Q: How can a small helical binder grip a site where hydrophobic helix faces lie among charged side chains? The target is an ArsR/SmtB family transcription factor from Hyphomicrobiales.

Target sequence: MNLEEPQALEIFAALSQETRLRMVRALVKAGAEGMAASAVAEAVAVPPSSASFHLAHLERAGLLTSRRESRSIIYSADFSAFSALIEFLMRDCCDGHPDVCLPAIDALSATSCCAPTKDVDQVEETSTLRSNVA

Starting minibinder: SLPPNSPEARALILQFLLGGLEYIKALLLWVQFRAELRKAGGDPEAIARIKRRYVRRFREVLSPEEAARVERLINQ

In silico complex, binder last:
């Protein structure tokens, strides 16, 4: 599935807010099981109404799916949407030339000089294959 | 190219998200910048305006060192 530019812009806009970014991290960590809306609100320490507002935004952007379990709404990260977003960056920004997009990504990270290589040749890291911490 | 549920794809997604709000905002700006350049259709005056606008916007989000690096990329 190829992500188009307008949809990618909506997704990045949805992620460009501190509360929503924290919610997405929690839901990605929770995996396919997901989290009830109330658990998300607790995890990011916001009122239920604020959580409902942000979860709806993230779902409209296509980053979350939801399902009803009894009296609860369970939200889950849509991993296909996140993978499509990353592929959009690699394809659209790089135009088939990773060195165009990767330098821009490196320029956005203050710690890139100390980061391990992006491949599996890392030294005893707890993080996964790549680290772009500012 | 990566399967969406693979350990490699999930690791990349988490790494991407841990880059932080500043990083995500910078990526949004970059995508917006390229989208506006495409709409300019090669008009040199519009391109110059777009480049100046986005250099300013990147400076508002990034450290001076990172903003200078992005400015060099924009002007190449």
């Amino acid at each position: 599935m190829n992500l188009e530019e307008p949809q990618a812009l909506e997704i990045f806009a949805a992620l460009s807010q501190e509360t929503r970014l924290r919610m997405v991290r929690a839901l990605v960590k929770a995996g396919a099981e997901g989290m009830a809306a109330s658990a998300v609100a607790e995890a990011v320490a916001v009122p239920p109404s604020s959580a409902s507002f942000h979860l709806a935004h993230l779902e409209r952007a296509g980053l979350l799916t939801s399902r009803r379990e009894s009296r609860s709404i369970i939200y889950s990260a849509d991993f296909s949407a996140f993978s499509a977003l990353i592929e959009f960056l690699m394809r659209d920004c790089c135009d088939g030339h990773p060195d165009v997009c990767l330098p821009a990504i490196d320029a956005l990270s203050a710690t890139s000089c100390c980061a391990p290589t992006k491949d599996v040749d890392q030294v005893e890291e707890t993080s996964t294959l790549r680290s772009n911490v500012a | 190219s990566l399967p969406p549920n693979s350990p490699e794809a999930r690791a990349l997604i988490l790494q991407f998200l841990l880059g932080g709000l500043e990083y995500i905002k910078a990526l949004l700006l970059w995508v917006q910048f390229r989208a506006e350049l495409r709409k300019a259709g090669g008009d040199p005056e519009a391109i110059a305006r777009i480049k100046r606008r986005y250099v300013r916007r990147f400076r508002e989000v990034l450290s001076p060192e990172e903003a200078a690096r992005v400015e060099r990329l924009i002007n190449q």

A: It has to cover nonpolar surface without burying unpaired charges. All structures and changes in binding here are computed, not measured. Mutations are always in the binder, and each design is compared with the working design, initially the starting sequence.

Q: What does p.Pro4Ile/p.Tyr23Ala do?

A: The modelled interaction gets much weaker. Loop residue 4 keeps target Ser80 and adds Phe79, but on helix 2, Ala23 only grazes target Ala104, whereas tyrosine lay against Ile105. Losing the ring may be costly, though the binder also shifts.

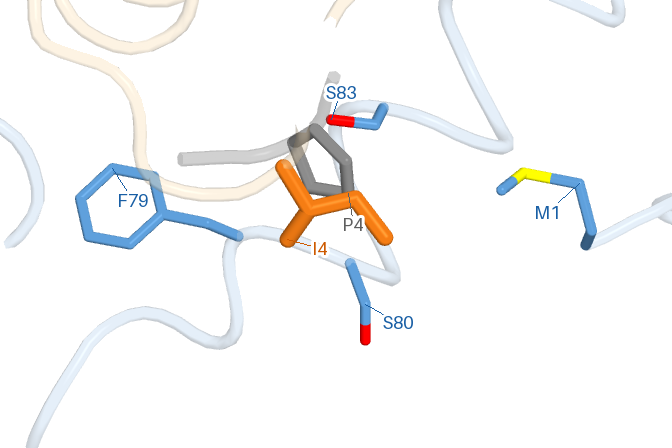
Close-up of p.Pro4Ile near target Phe79, Ser80 and Ser83, with the old side chain gray, the new one orange and target residues blue. Each close-up shows one of several predicted models, with close polar atoms joined by dashes; only those that persist from model to model count as bonds in the text.

Q: And p.Glu8Phe/p.Gln15Tyr/p.Ile24Ser?

A: It is predicted to bind far worse, with no reliable placement. Glu8 and Gln15 had no stable partners, while Ile24 touched target Leu15 and Leu21. A small polar serine plausibly suits those leucines poorly.

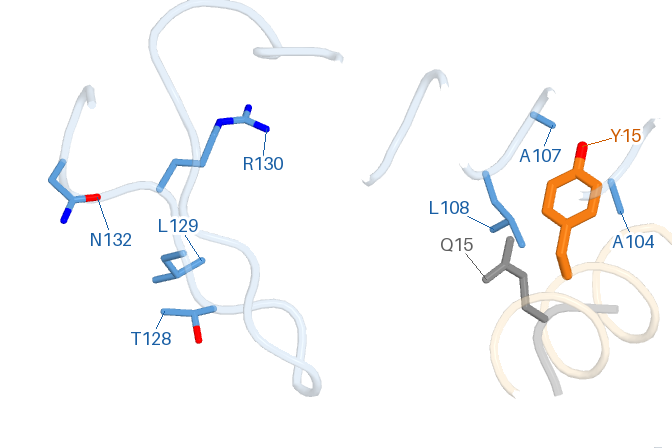
p.Gln15Tyr with target Ala104, Ala107 and Leu108.

Q: How does p.Ala11Arg/p.Glu22Ile/p.Gln32Ile fare?

A: Predicted affinity decreases sharply, and the binding geometry becomes uncertain. Only Gln32 had a consistent contact, with target Leu9, so the cause is unclear.

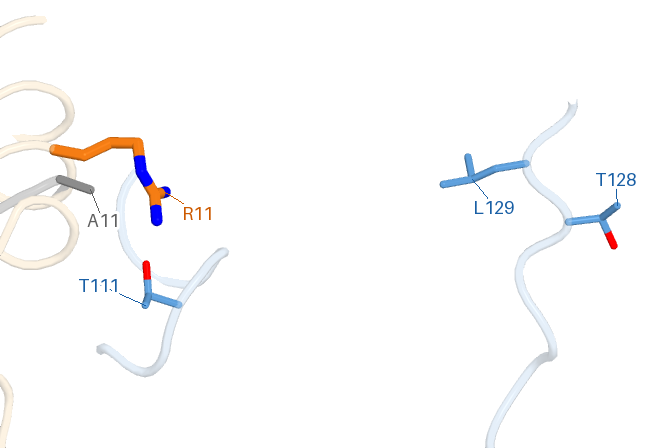
p.Ala11Arg with target Thr111, Thr128 and Leu129.

Q: What about p.Ala9Met/p.Leu28Arg?

A: This is predicted to be beneficial and becomes the working design. On helix 1, Met9 rests against target Ser83, which alanine hardly reached. On helix 2, Arg28 keeps target Phe12 and adds Ala13 as the binder repositions. Longer side chains may bridge these gaps, but either mutation could be responsible.

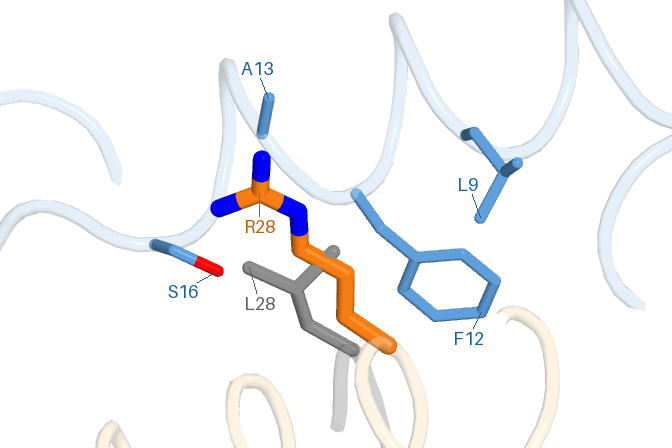
p.Leu28Arg with target Leu9, Phe12, Ala13 and Ser16.

Q: What follows from p.Leu17Val/p.Arg28Leu/p.Leu62Arg?

A: The modelled interaction gets weaker. The shorter Val17 keeps target Val24 and Arg25, including a backbone hydrogen bond, but loses Leu21 and Val28. Leu28 gives up target Ala13, and position 62 stays outside the interface. Reduced reach is a plausible cause.

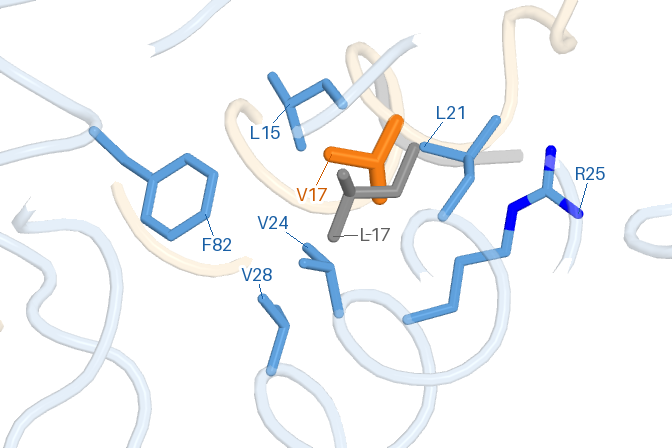
p.Leu17Val with target Leu21, Val24, Arg25 and Val28.

Q: And p.Met9Asp/p.Leu21Gly/p.Arg28Phe?

A: It is far inferior by the score, and no dependable arrangement emerges. All three replaced residues touched the target, with binder Leu21 spanning target Ser16, Gln17 and Glu18. Glycine removes that side chain and may loosen helix 2.

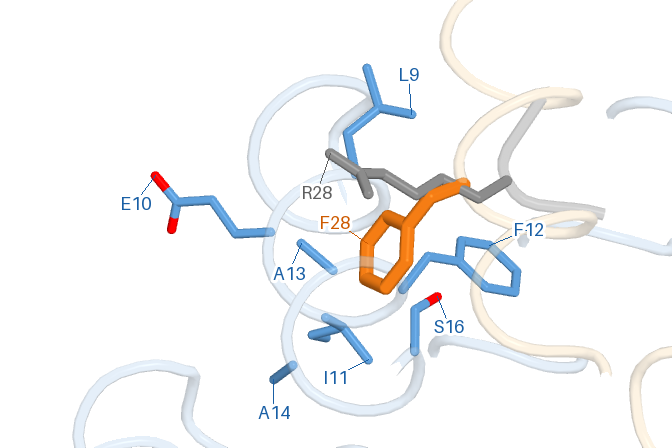
p.Arg28Phe, overlaid on the earlier design's pose, with target Phe12 and Ala13.

Q: What happens with p.Leu21Pro/p.Leu27Gln?

A: Predicted affinity decreases. Pro21 keeps target Glu18 but trades Ser16 and Gln17 for Leu21. Gln27 adds target Leu89 and Leu102 to Phe12, yet a polar amide among hydrophobic residues may cost more than the extra contact repays.

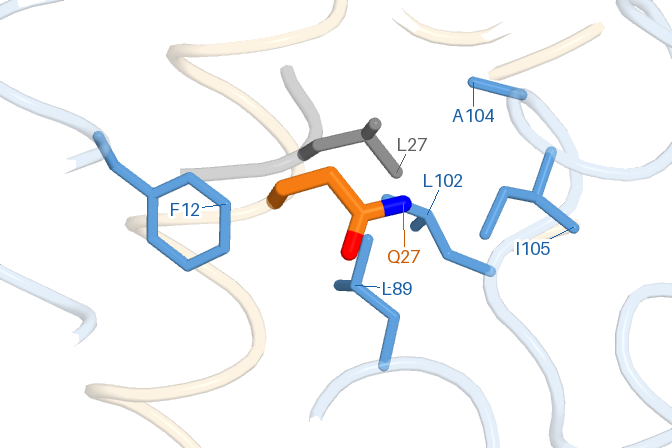
p.Leu27Gln with target Phe12, Leu89 and Leu102.

Q: What of p.Ile13Arg/p.Gly19Ser/p.Arg34Asn?

A: The combination is predicted to be strongly deleterious, leaving the placement unresolved. Ile13 sat against target Val28 and Phe82, probably an awkward home for a charge. Asparagine cannot reproduce Arg34's salt bridge to target Asp92. Gly19 had no regular partner.

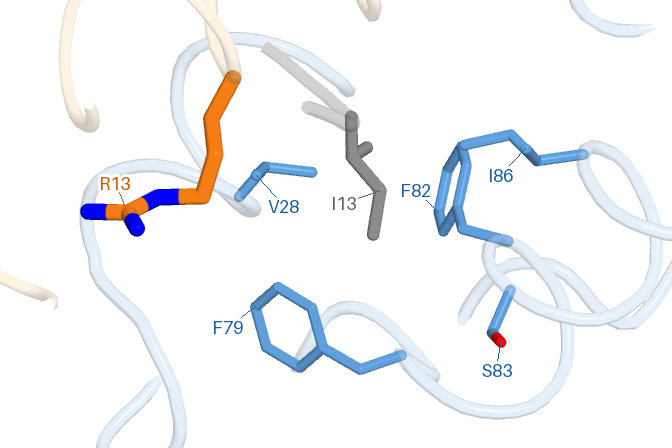
p.Ile13Arg, overlaid on the earlier design's pose, with target Val28, Phe79 and Phe82.

Q: How does p.Leu2Met/p.Leu21Tyr compare?

A: It is predicted to bind much worse. Loop residue 2 loses a marginal touch on target Ser83, while Tyr21 keeps target Ser16, Gln17 and Glu18. The binder shifts, and its Leu17 leaves target Val28. Tyrosine may be too bulky, but the contacts do not explain so large a drop.

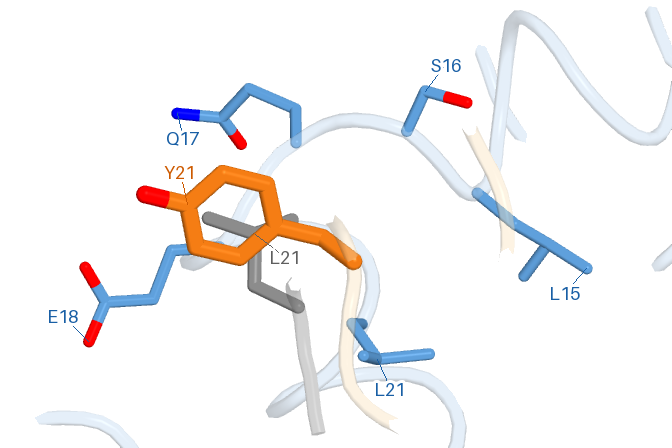
p.Leu21Tyr with target Ser16, Gln17 and Glu18.

Q: And p.Tyr23Gly/p.Trp30Val/p.Arg34Phe?

A: The modelled interaction gets far weaker. Gly23 loses target Ala104 and only brushes Leu108, and residue 30 moves from target Val100 to Cys101. Phe34 reaches target Val100 but forfeits the Asp92 salt bridge. Helix 2 probably misses its original rings, its charge, or both.

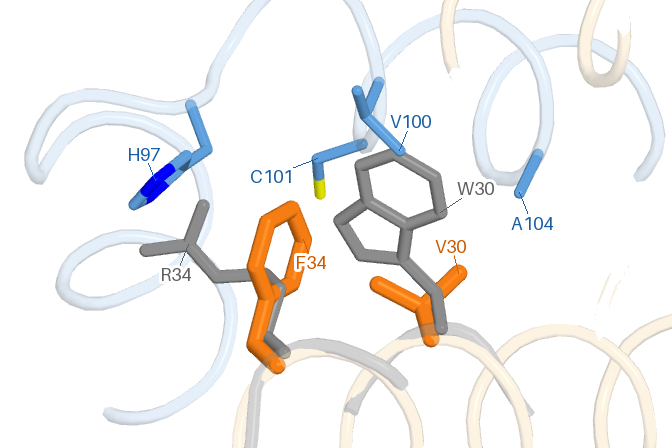
p.Trp30Val/p.Arg34Phe, with the old binder overlaid on the new pose, near target His97, Val100 and Cys101.

Q: What does p.Leu12Arg/p.Trp30Phe/p.Arg34Lys give?

A: A design that is inferior by the score. Arg12 loses leucine's contacts with target Ile86 and Thr111, and Phe30 meets target Cys93 instead of Val100. Lys34 hardly reaches target Asp92 in the shifted complex, so keeping the charge does not guarantee the salt bridge.

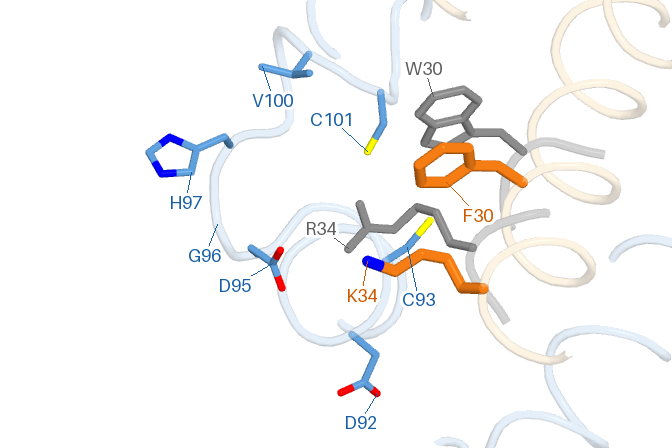
p.Trp30Phe/p.Arg34Lys with target Asp92, Cys93 and Val100.

Q: What about p.Leu2Pro/p.Leu21Val/p.Ile24Met?

A: Predicted affinity increases, making this the working design. Pro2 has no lasting contact, Val21 retains target Ser16, Gln17 and Glu18, and Met24 retains target Leu15 and Leu21. The binder moves, and its Leu17 loses target Val28. Compact valine and flexible methionine may fit more comfortably, but their unchanged partners leave the gain unexplained.

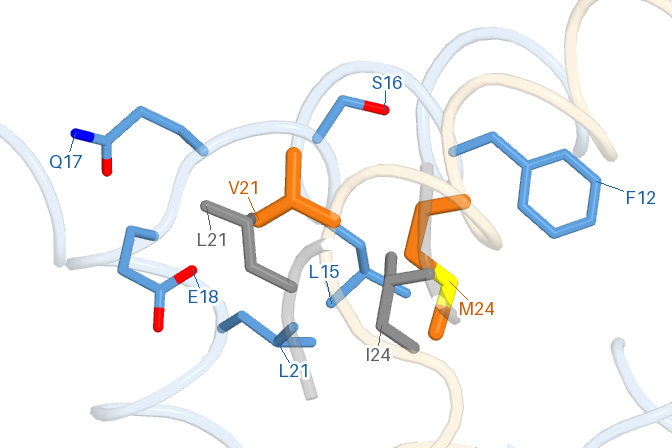
p.Leu21Val/p.Ile24Met with target Leu15, Ser16, Gln17, Glu18 and Leu21.

Q: And p.Pro4Phe/p.Met9Leu/p.Leu14Phe?

A: This is predicted to be deleterious. Phe4 keeps target Ser80 but loses Phe79 and Ser83, while Leu9 still meets target Ser83. Phe14 only skims target Arg25 and Val28, whereas leucine nestled against Val28 and Lys29. The rings may fit poorly, and binder Ser1 also loses its hydrogen bond to target Glu87.

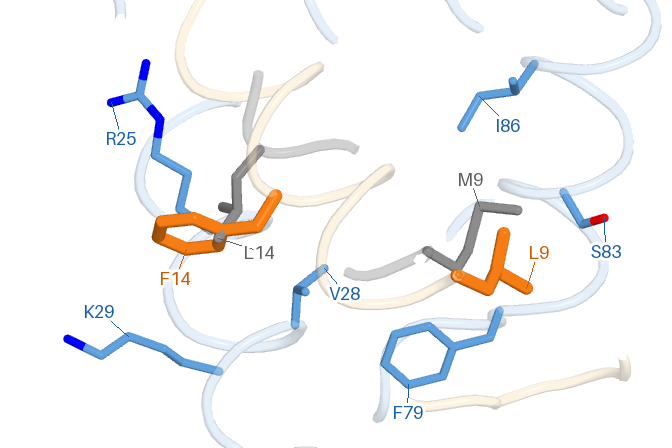
p.Met9Leu/p.Leu14Phe with target Val28, Lys29 and Ser83.

Q: How does p.Gln15Ser/p.Glu66Asp fare?

A: It is predicted to be neutral, so the working design stays. Residue 15 exchanges faint contacts with target Ala104 and Ile105 for equally faint ones with Ala107 and Thr111. Residue 66, on helix 4, has no steady partner either way. Both seem peripheral.

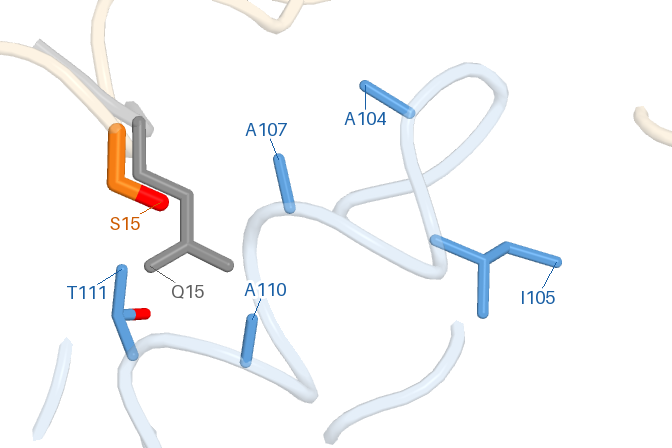
p.Gln15Ser with target Ala104, Ile105, Ala107 and Thr111.

Q: What happens with p.Phe16Glu/p.Arg34Asn?

A: Predicted affinity decreases greatly. Phe16 lay against target Leu85 and Leu89, and Arg34 paired with target Asp95 in the working design. Neither replacement holds a contact. A carboxylate likely suits the leucines poorly, though the lost salt bridge may matter too.

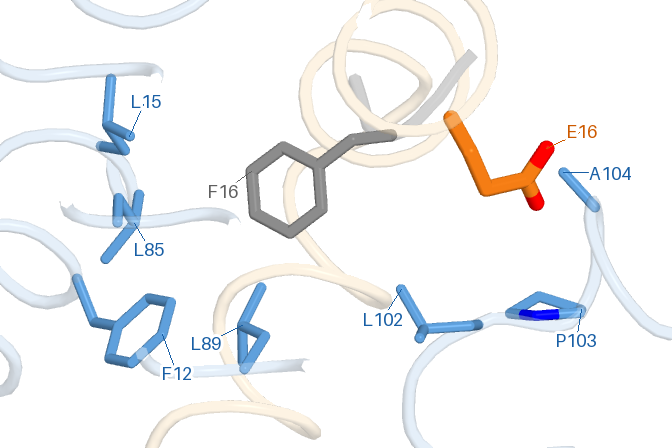
p.Phe16Glu with target Phe12, Leu85 and Leu89.

Q: And p.Glu8Tyr/p.Phe16Ile/p.Leu73Phe?

A: The modelled interaction is about the same, and the mutations are not kept. Tyr8 gains target Pro116, Ile16 swaps target Leu85 and Leu89 for Ile86, and Phe73 on helix 4 preserves target His97 and Val100. Position 16 may need hydrophobicity more than a ring, unless the other mutations compensate.

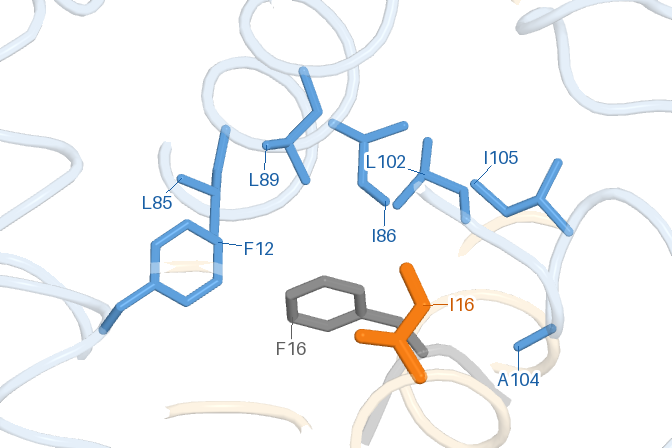
p.Phe16Ile with target Leu85, Ile86 and Leu89.

Q: Which design is best overall?

A: The one carrying p.Leu2Pro/p.Ala9Met/p.Leu21Val/p.Ile24Met/p.Leu28Arg. It is predicted to bind far better than the start, with a confidently modelled interface.

Final sequence: SPPPNSPEMRALILQFLLGGVEYMKALRLWVQFRAELRKAGGDPEAIARIKRRYVRRFREVLSPEEAARVERLINQ

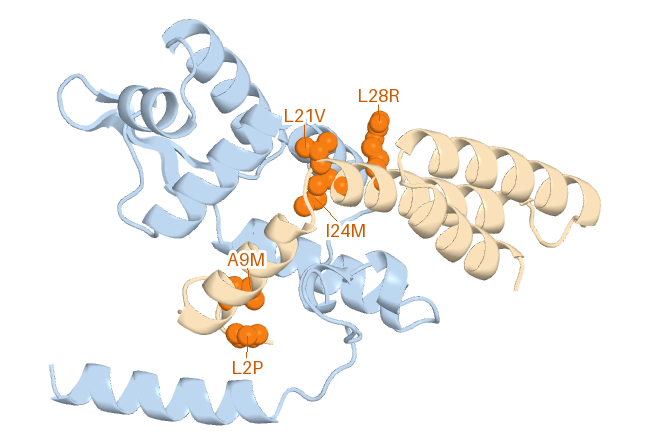
The whole final complex, with the target pale blue, the binder pale orange and side chains differing from the start as orange spheres.

Q: What does this target want from a binder?

A: The predictions favor a broad hydrophobic contact bordered by charge pairs, although grouped mutations make each position's role an inference. On helix 1, they favor nonpolar residues at 12 and 16 against target Leu85, Ile86 and Leu89, and aliphatic ones at 13, 14 and 17 around target Val24, Val28 and Phe82. Met9 and Pro4 cover the area around target Ser83.

On helix 2, they favor compact Val21 beside target Ser16 to Glu18, Met24 against target Leu15 and Leu21, and Leu27 and the long Arg28 over target Phe12. Tyr23 and Trp30 supply rings near target Pro103 and Val100. At the border, binder Arg34, Arg38 and Arg69 pair with target Asp95, Glu5 and Asp99, respectively.

The predictions disfavor charged or polar replacements at 12, 13, 16, 24 and 27, rings at 4, 14 and 21, glycine or proline at 21, stripping the ring from 23, and replacing Arg34.